# Fitting a helical minibinder to a type III secretion protein

This site posed the problem of covering exposed leucines, alanines and methionine on neighboring helices while accommodating the glutamates and arginines among them. The target was a type III secretion protein from Pseudomonadota, possibly a single domain, and the binder had 69 residues. All structures and effects on binding were computed rather than measured, so they are at best reasonable guesses.

Target sequence: MDGPIAEWLTQIERARRQLDDATSVMHHLRRELDQALSRALASAEPDDLSRPQLQRLCDTAAGPLRQREQRLADALDDTALRLRRYLGGNG

Starting binder: MKEIIKALKRMLKVFEKQSKKGKPIFNLFVLMVRNDYGGKISDEETEKKGEEALQKDIKLAKKLIKELQ

Here is the predicted structure of the unmutated complex.
């Protein structure tokens, strides 16, 4: 295998592994936040000052963070698909 | 509520550690921007926009923590 091509393939695989690791971290953080939100909303405890306000804050703020994670995962999937096509895989 | 704040603080800590060029999550944000623009903008602009998106998420997490405390 030619040196320039081998270096290029190595860089692509390193980038892919880094992005897989980052995606895994993002999924973990989102899942942890979702679980915390679910437990807080399901508690029915009146000790939270405003359960309706908590619900609204969770919906409006957590939604964009969840969408960010999905867009990042989609970007990784698209990059992996392009890489697979370049490496001779049937896409 | 305490669990929500804890989860947001963990996210914030990770994002702040990863907000430097070369870090995996920073690189993921840059990849997202490159895909959004179809590769039509410069590497410098792509990186700048990726950092902006990451900082926007950091600011959102900080704002949520403040409102929930």
């Amino acid at each position: 295998m030619d040196g320039p091509i081998a270096e290029w393939l190595t860089q692509i695989e390193r980038a892919r592994r880094q992005l897989d690791d980052a995606t895994s971290v993002m999924h973990h953080l989102r899942r942890e936040l979702d679980q915390a939100l679910s437990r807080a909303l399901a508690s029915a405890e009146p000790d939270d000052l405003s359960r309706p306000q908590l619900q609204r804050l969770c919906d409006t703020a957590a939604g964009p963070l969840r969408q960010r994670e999905q867009r990042l995962a989609d970007a990784l999937d698209d990059t992996a698909l392009r890489l697979r096509r370049y490496l001779g895989g049937n896409g | 509520m305490k669990e929500i704040i804890k989860a947001l603080k963990r996210m914030l800590k990770v994002f702040e550690k990863q907000s430097k060029k070369g870090k995996p999550i920073f690189n993921l944000f840059v990849l997202m921007v490159r895909n959004d623009y179809g590769g039509k903008i410069s590497d410098e602009e792509t990186e700048k926009k990726g950092e902006e998106a990451l900082q926007k998420d950091i600011k959102l997490a900080k704002k949520l923590i403040k409102e929930l405390q």

Initially, the binder's first helix lay against target Leu29, Leu33 and Leu37, its second against target Leu19, Leu72 and Ala75, and its third against target Leu57, Ala61 and Leu65. Each candidate was built from and compared with the working design, the best up to that point. Replacements always refer to the binder.

## 1. Arg10Gln

Arg10Gln was predicted to leave the binder less able to bind. The arginine, on the first helix, had formed a salt bridge with target Glu32. Losing that charge pair may have mattered, but the candidate could not be placed reliably and was dropped.

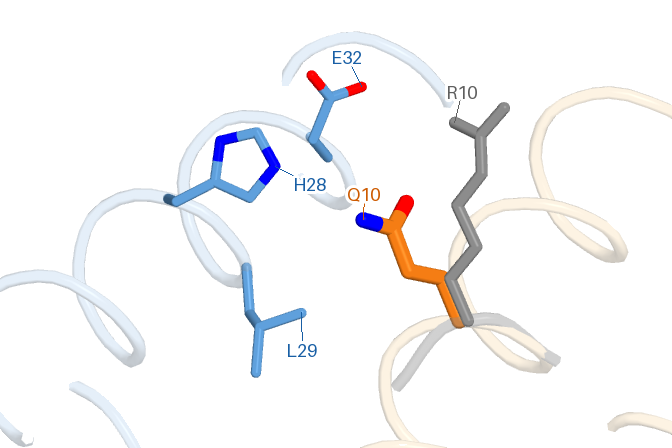
Arg10Gln near target His28, Leu29 and Glu32, with the old side chain gray, the new one orange and target residues blue. Dashes in these pictures mark polar contacts in a single prediction; only those that persist from model to model count as bonds in the text.

## 2. Pro24Val, Leu28Tyr, Leu31Tyr and Leu64Met

Together, these replacements were predicted to disfavor binding. On the second helix, binder Leu28 had nestled against target Leu19 and Leu72, and binder Leu31 against target Ala75, Leu76 and Thr79. Tyrosines may have been too bulky there, though no dependable arrangement emerged to show it.

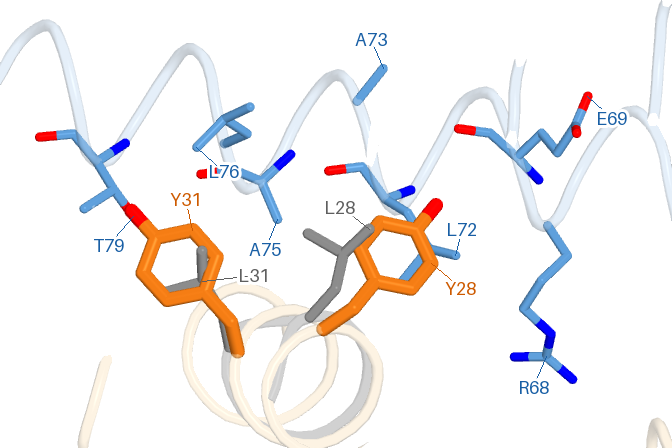
Leu28Tyr and Leu31Tyr laid onto the earlier pose, near target Leu72, Ala75, Leu76 and Thr79.

## 3. Met1Ile and Glu67Gln

The prediction classed this pair as affinity-reducing. Binder Met1 had rested on target Leu54, whereas binder Glu67 only grazed target Leu57. Branched isoleucine perhaps lacked methionine's reach, but the candidate's position was uncertain.

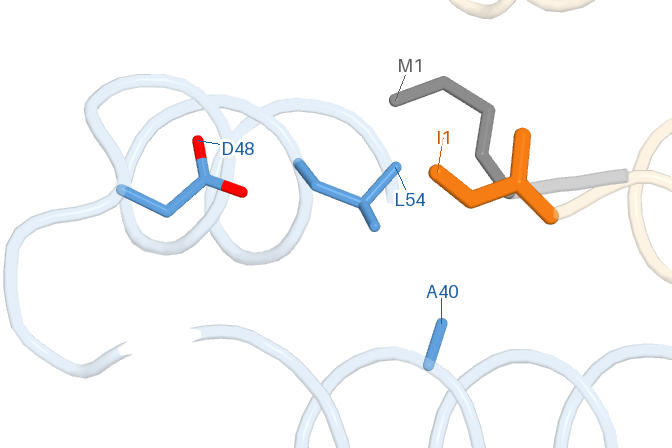
Met1Ile near target Ala40, Asp48 and Leu54.

## 4. Met11Phe and Met32Gln

Swapped into the working design, these replacements impaired modelled binding. Binder Met11 had contacted target Leu29 and Leu65, and binder Met32 lay along target Arg68, Arg71 and Leu72. A rigid ring and a polar amide could each suit these surfaces less than flexible methionine, although there was no trustworthy complex to inspect.

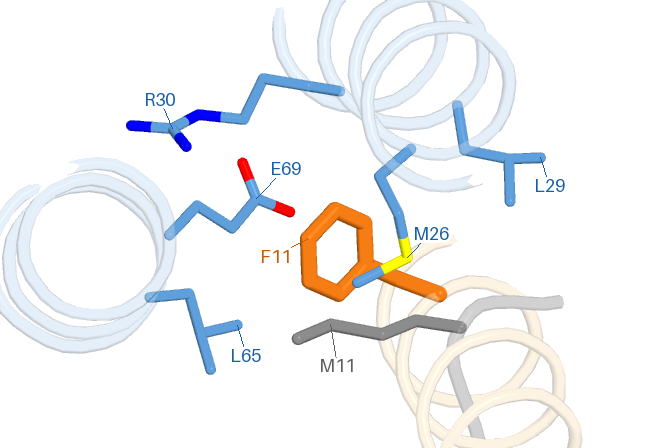
Met11Phe near target Met26, Leu29 and Leu65.

## 5. Ile25Met, Phe29Glu, Asp57Arg and Leu60Lys

This candidate was expected to bind worse. Asp57, on the binder's third helix, had paired with target Arg68, so arginine may have turned attraction into repulsion. Binder Phe29 had also leaned on that target arginine. With several replacements and no reliable placement, the cause remained open, and the starting design stayed.

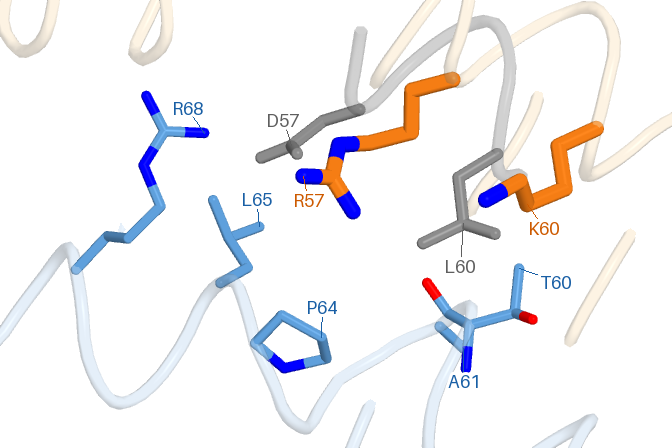
Asp57Arg and Leu60Lys near target Ala61, Leu65 and Arg68.

## 6. Asn35Asp

Asn35Asp was predicted to leave the binder better able to bind. The asparagine, on the second helix, had touched target Ala75; the aspartate met target Leu72 as the binder shifted. Binder Pro24 gained target Val25, binder Leu31 gained target Ala15, and binder Leu28 exchanged target Leu19 and Leu72 for Glu69.

Since the two side chains are nearly the same size, attraction toward nearby target Arg68 was a plausible cause. This became the working design.

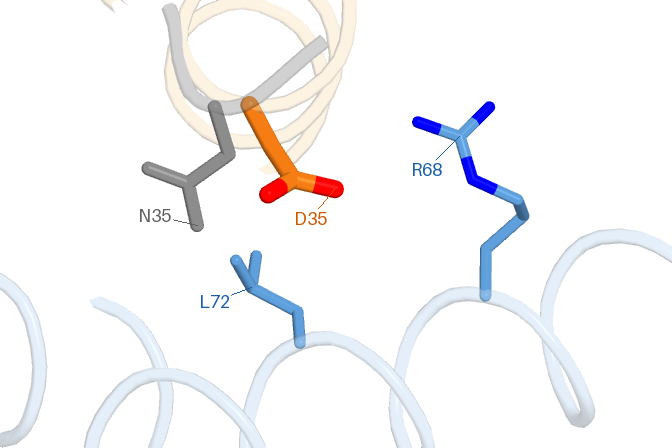
Asn35Asp near target Arg68 and Leu72, with the old binder laid onto the new pose.

## 7. Leu31Arg, Asp36Asn, Leu64Arg and Leu68Ile

These interface replacements strongly disfavored computed binding. Binder Leu31 had sat among target Ala15, Gln18, Leu19 and Leu72, binder Leu64 and Leu68 had covered target Leu57, and binder Asp36 had paired with target Arg68. No credible complex emerged. Putting charges on greasy patches while removing a salt bridge was the likely trouble.

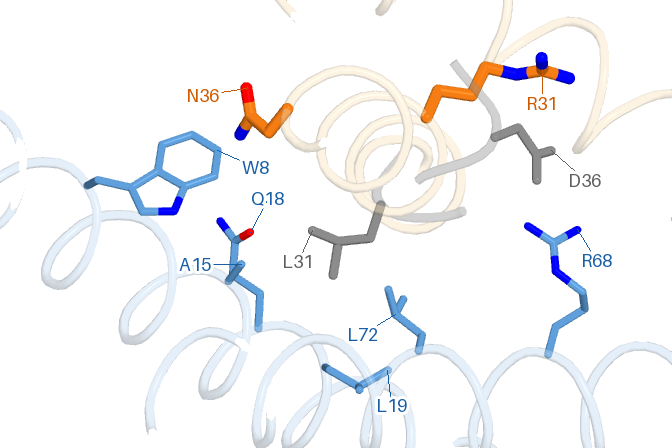
Leu31Arg and Asp36Asn laid onto the earlier pose, near target Ala15, Leu19, Arg68 and Leu72.

## 8. Leu8Ile and Leu60Phe

This pair was classed as affinity-neutral in the prediction and was not kept. Isoleucine at binder position 8 only brushed target Leu33, where leucine had packed, and neither residue at binder position 60 held a steady contact. Both positions apparently had some latitude.

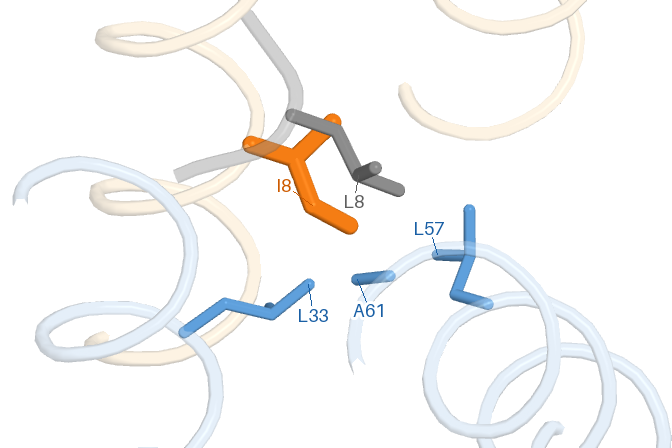
Leu8Ile near target Leu33, Leu57 and Ala61.

## 9. Glu3Lys and Asp35Asn

Introduced into the working design, these replacements impaired predicted binding. Binder Glu3 had formed a salt bridge with target Arg39, and lysine put a like charge there. With asparagine restored at position 35, the binder shifted again, bringing that residue back near target Ala75 and losing contact with target Val25. Either replacement could have contributed, and both acids stayed.

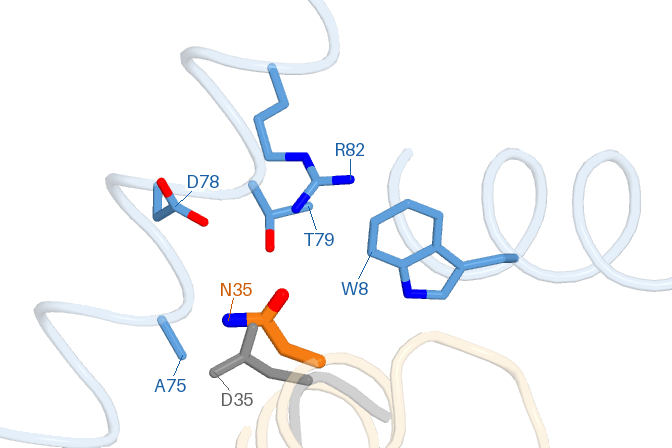
Asp35Asn near target Ala75, Asp78, Thr79 and Arg82, with the old binder laid onto the new pose.

## 10. Arg10Asn and Asp57Gln

This candidate was predicted to bind far better. Binder Asn10 hydrogen-bonded to target Glu32 in place of the salt bridge. Binder Asp57 no longer had a steady partner, whereas the longer glutamine, which can donate hydrogen bonds, reached the backbone of target Thr60 and Ala61. Binder Met11 and Leu64 also gained contacts along that stretch.

The new backbone bonds offered an attractive explanation, but neither replacement was tested alone. Both were carried forward.

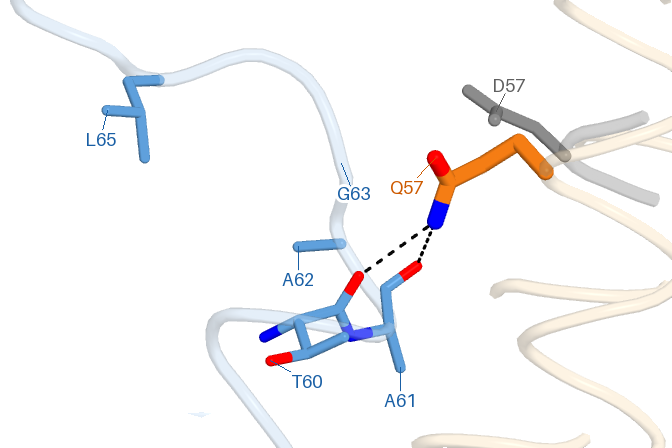
Asp57Gln near target Thr60, Ala61 and Gly63.

## 11. Glu3Asp, Gly50Ala, Ala61Leu and Glu67Lys

This set was expected to leave the binder better able to bind. Binder Asp3 kept the bridge to target Arg39 and touched target Ala36. Binder Leu61 packed against target Ala61, which the smaller alanine had scarcely reached, while binder Lys67 skimmed target Leu57. Binder Ala50 made no lasting contact but may have steadied its helix.

Binder Phe15 and Gln57 gained target Leu65, although Gln57 lost its bond to target Thr60. The credit could not be divided, and all four entered the working design.

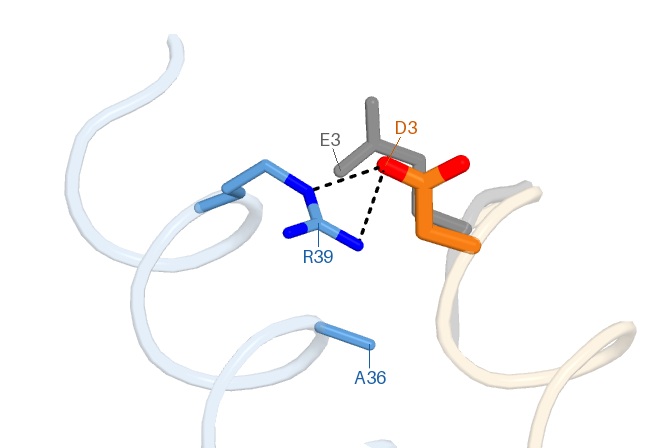
Glu3Asp near target Ala36 and Arg39.

## 12. Asp3Glu, Met11Leu, Gln18Pro and Glu52Lys

Together, these replacements disfavored modelled binding. Binder Glu3 preserved the salt bridge and Leu11 still met target Leu29, but binder Phe15 lost that leucine and binder Gln57 lost target Leu65. Binder position 52 stayed clear of the target. Proline may have distorted the first helix, or Leu11 may have altered neighboring packing.

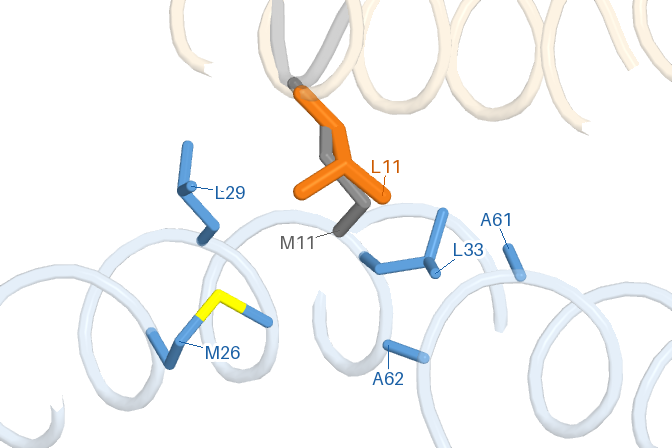
Met11Leu near target Leu29, Leu33 and Ala61.

## 13. Asp3Ala and Leu31Pro

The prediction classed this pair as strongly affinity-reducing. Alanine removed the charge facing target Arg39, while proline replaced a leucine lying against target Ala15, Gln18 and Leu19. Lacking a backbone amide hydrogen, proline probably also disrupted the second helix, though the complex was too uncertain to tell.

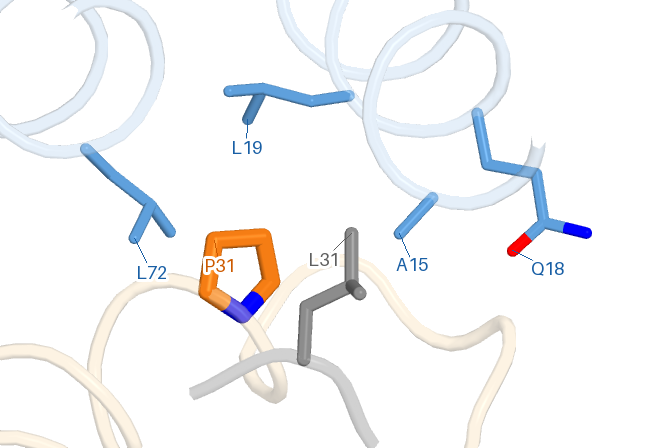
Leu31Pro near target Ala15, Gln18 and Leu19.

## 14. Asn10Met

Swapped into the working design, Asn10Met left predicted binding essentially unaltered. Methionine traded the hydrogen bond to target Glu32 for packing against target Leu29 and Glu32, suggesting that the bond was replaceable. Asparagine was retained.

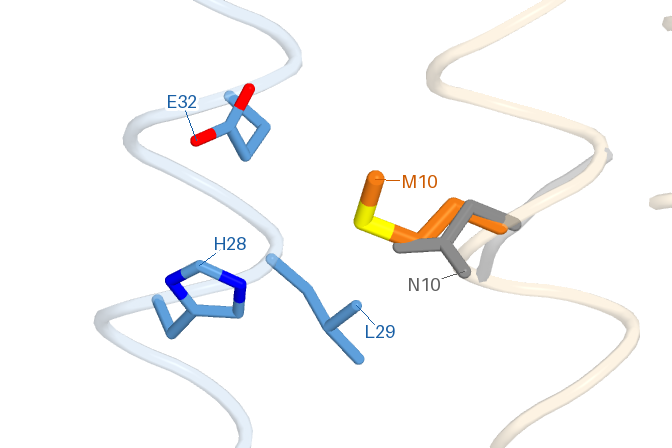
Asn10Met near target His28, Leu29 and Glu32.

## 15. Met1Ile and Met11Leu

This candidate was predicted to bind far worse. Binder Ile1 gave up target Leu54 and only grazed target Ala40. Binder Leu11 kept target Leu29, but binder Phe15 again lost it. Both replacements had appeared in earlier unfavorable combinations, suggesting that unbranched methionines fitted better, although these modest contact changes did not fully explain so large a loss.

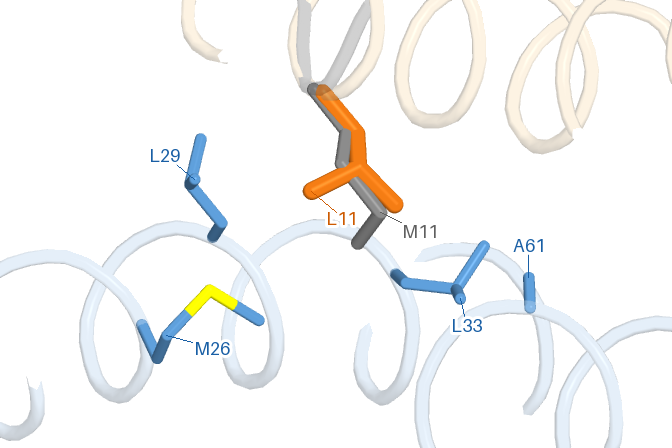
Met11Leu near target Met26, Leu29 and Leu33.

## 16. Leu64Ile

Leu64Ile was expected to leave the binder about as able to bind. Both isomers covered target Leu57, Thr60 and Ala61 from the third helix, so branching seemed unimportant here. Leucine stayed.

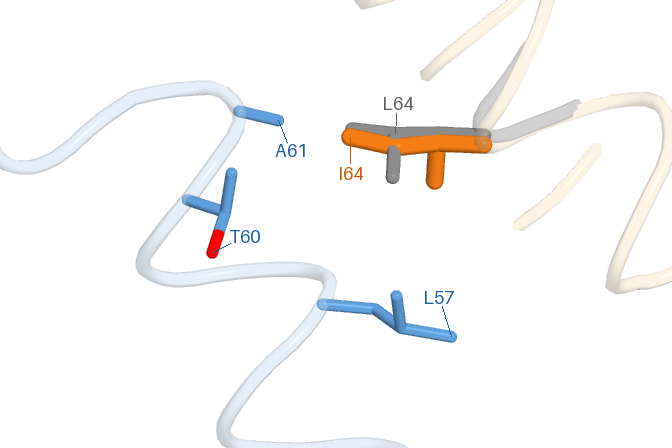
Leu64Ile near target Leu57, Thr60 and Ala61.

## What the predictions favored

The best design was candidate 11, predicted to bind far better than the start, with a confidently modelled interface. It carried Glu3Asp, Arg10Asn, Asn35Asp, Gly50Ala, Asp57Gln, Ala61Leu and Glu67Lys.

Final binder: MKDIIKALKNMLKVFEKQSKKGKPIFNLFVLMVRDDYGGKISDEETEKKAEEALQKQIKLLKKLIKKLQ

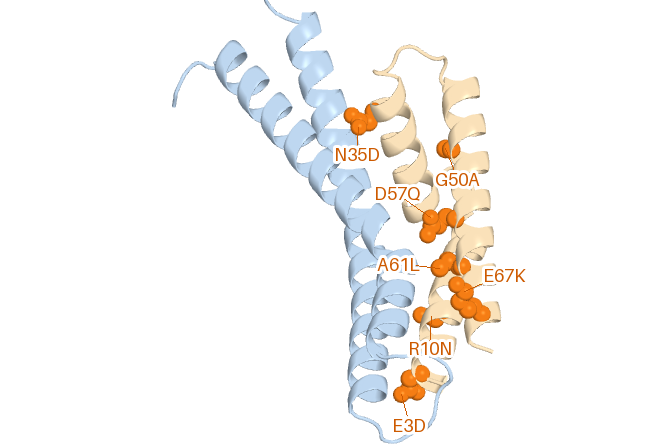
The final complex, with the target pale blue, the binder pale orange and side chains that differ from the start as orange spheres.

The predictions favored a broad nonpolar face. Binder Met1, Ile4, Met11 and Phe15 covered target Leu54, Leu37, Leu29 and Met26; binder Leu31 and Met32 met target Leu19 and Leu65; and binder Leu61, Leu64 and Leu68 covered target Ala61 and Leu57.

Around that face they favored an acid at binder position 3 for target Arg39, aspartates at binder positions 35 and 36 that both ended up paired with target Arg68, and binder Gln57 reaching the target backbone. Only Asn35Asp improved the prediction in isolation. Binder position 10 accepted asparagine or methionine, yet glutamine had fared worse than arginine in the starting design, so its preference may depend on context.

The predictions argued against prolines in the contacting helices, bulkier or charged residues at the leucine contacts, positive charges facing the target's arginines, and replacing binder Met1 or Met11. Each of those warnings came from replacements made in combination.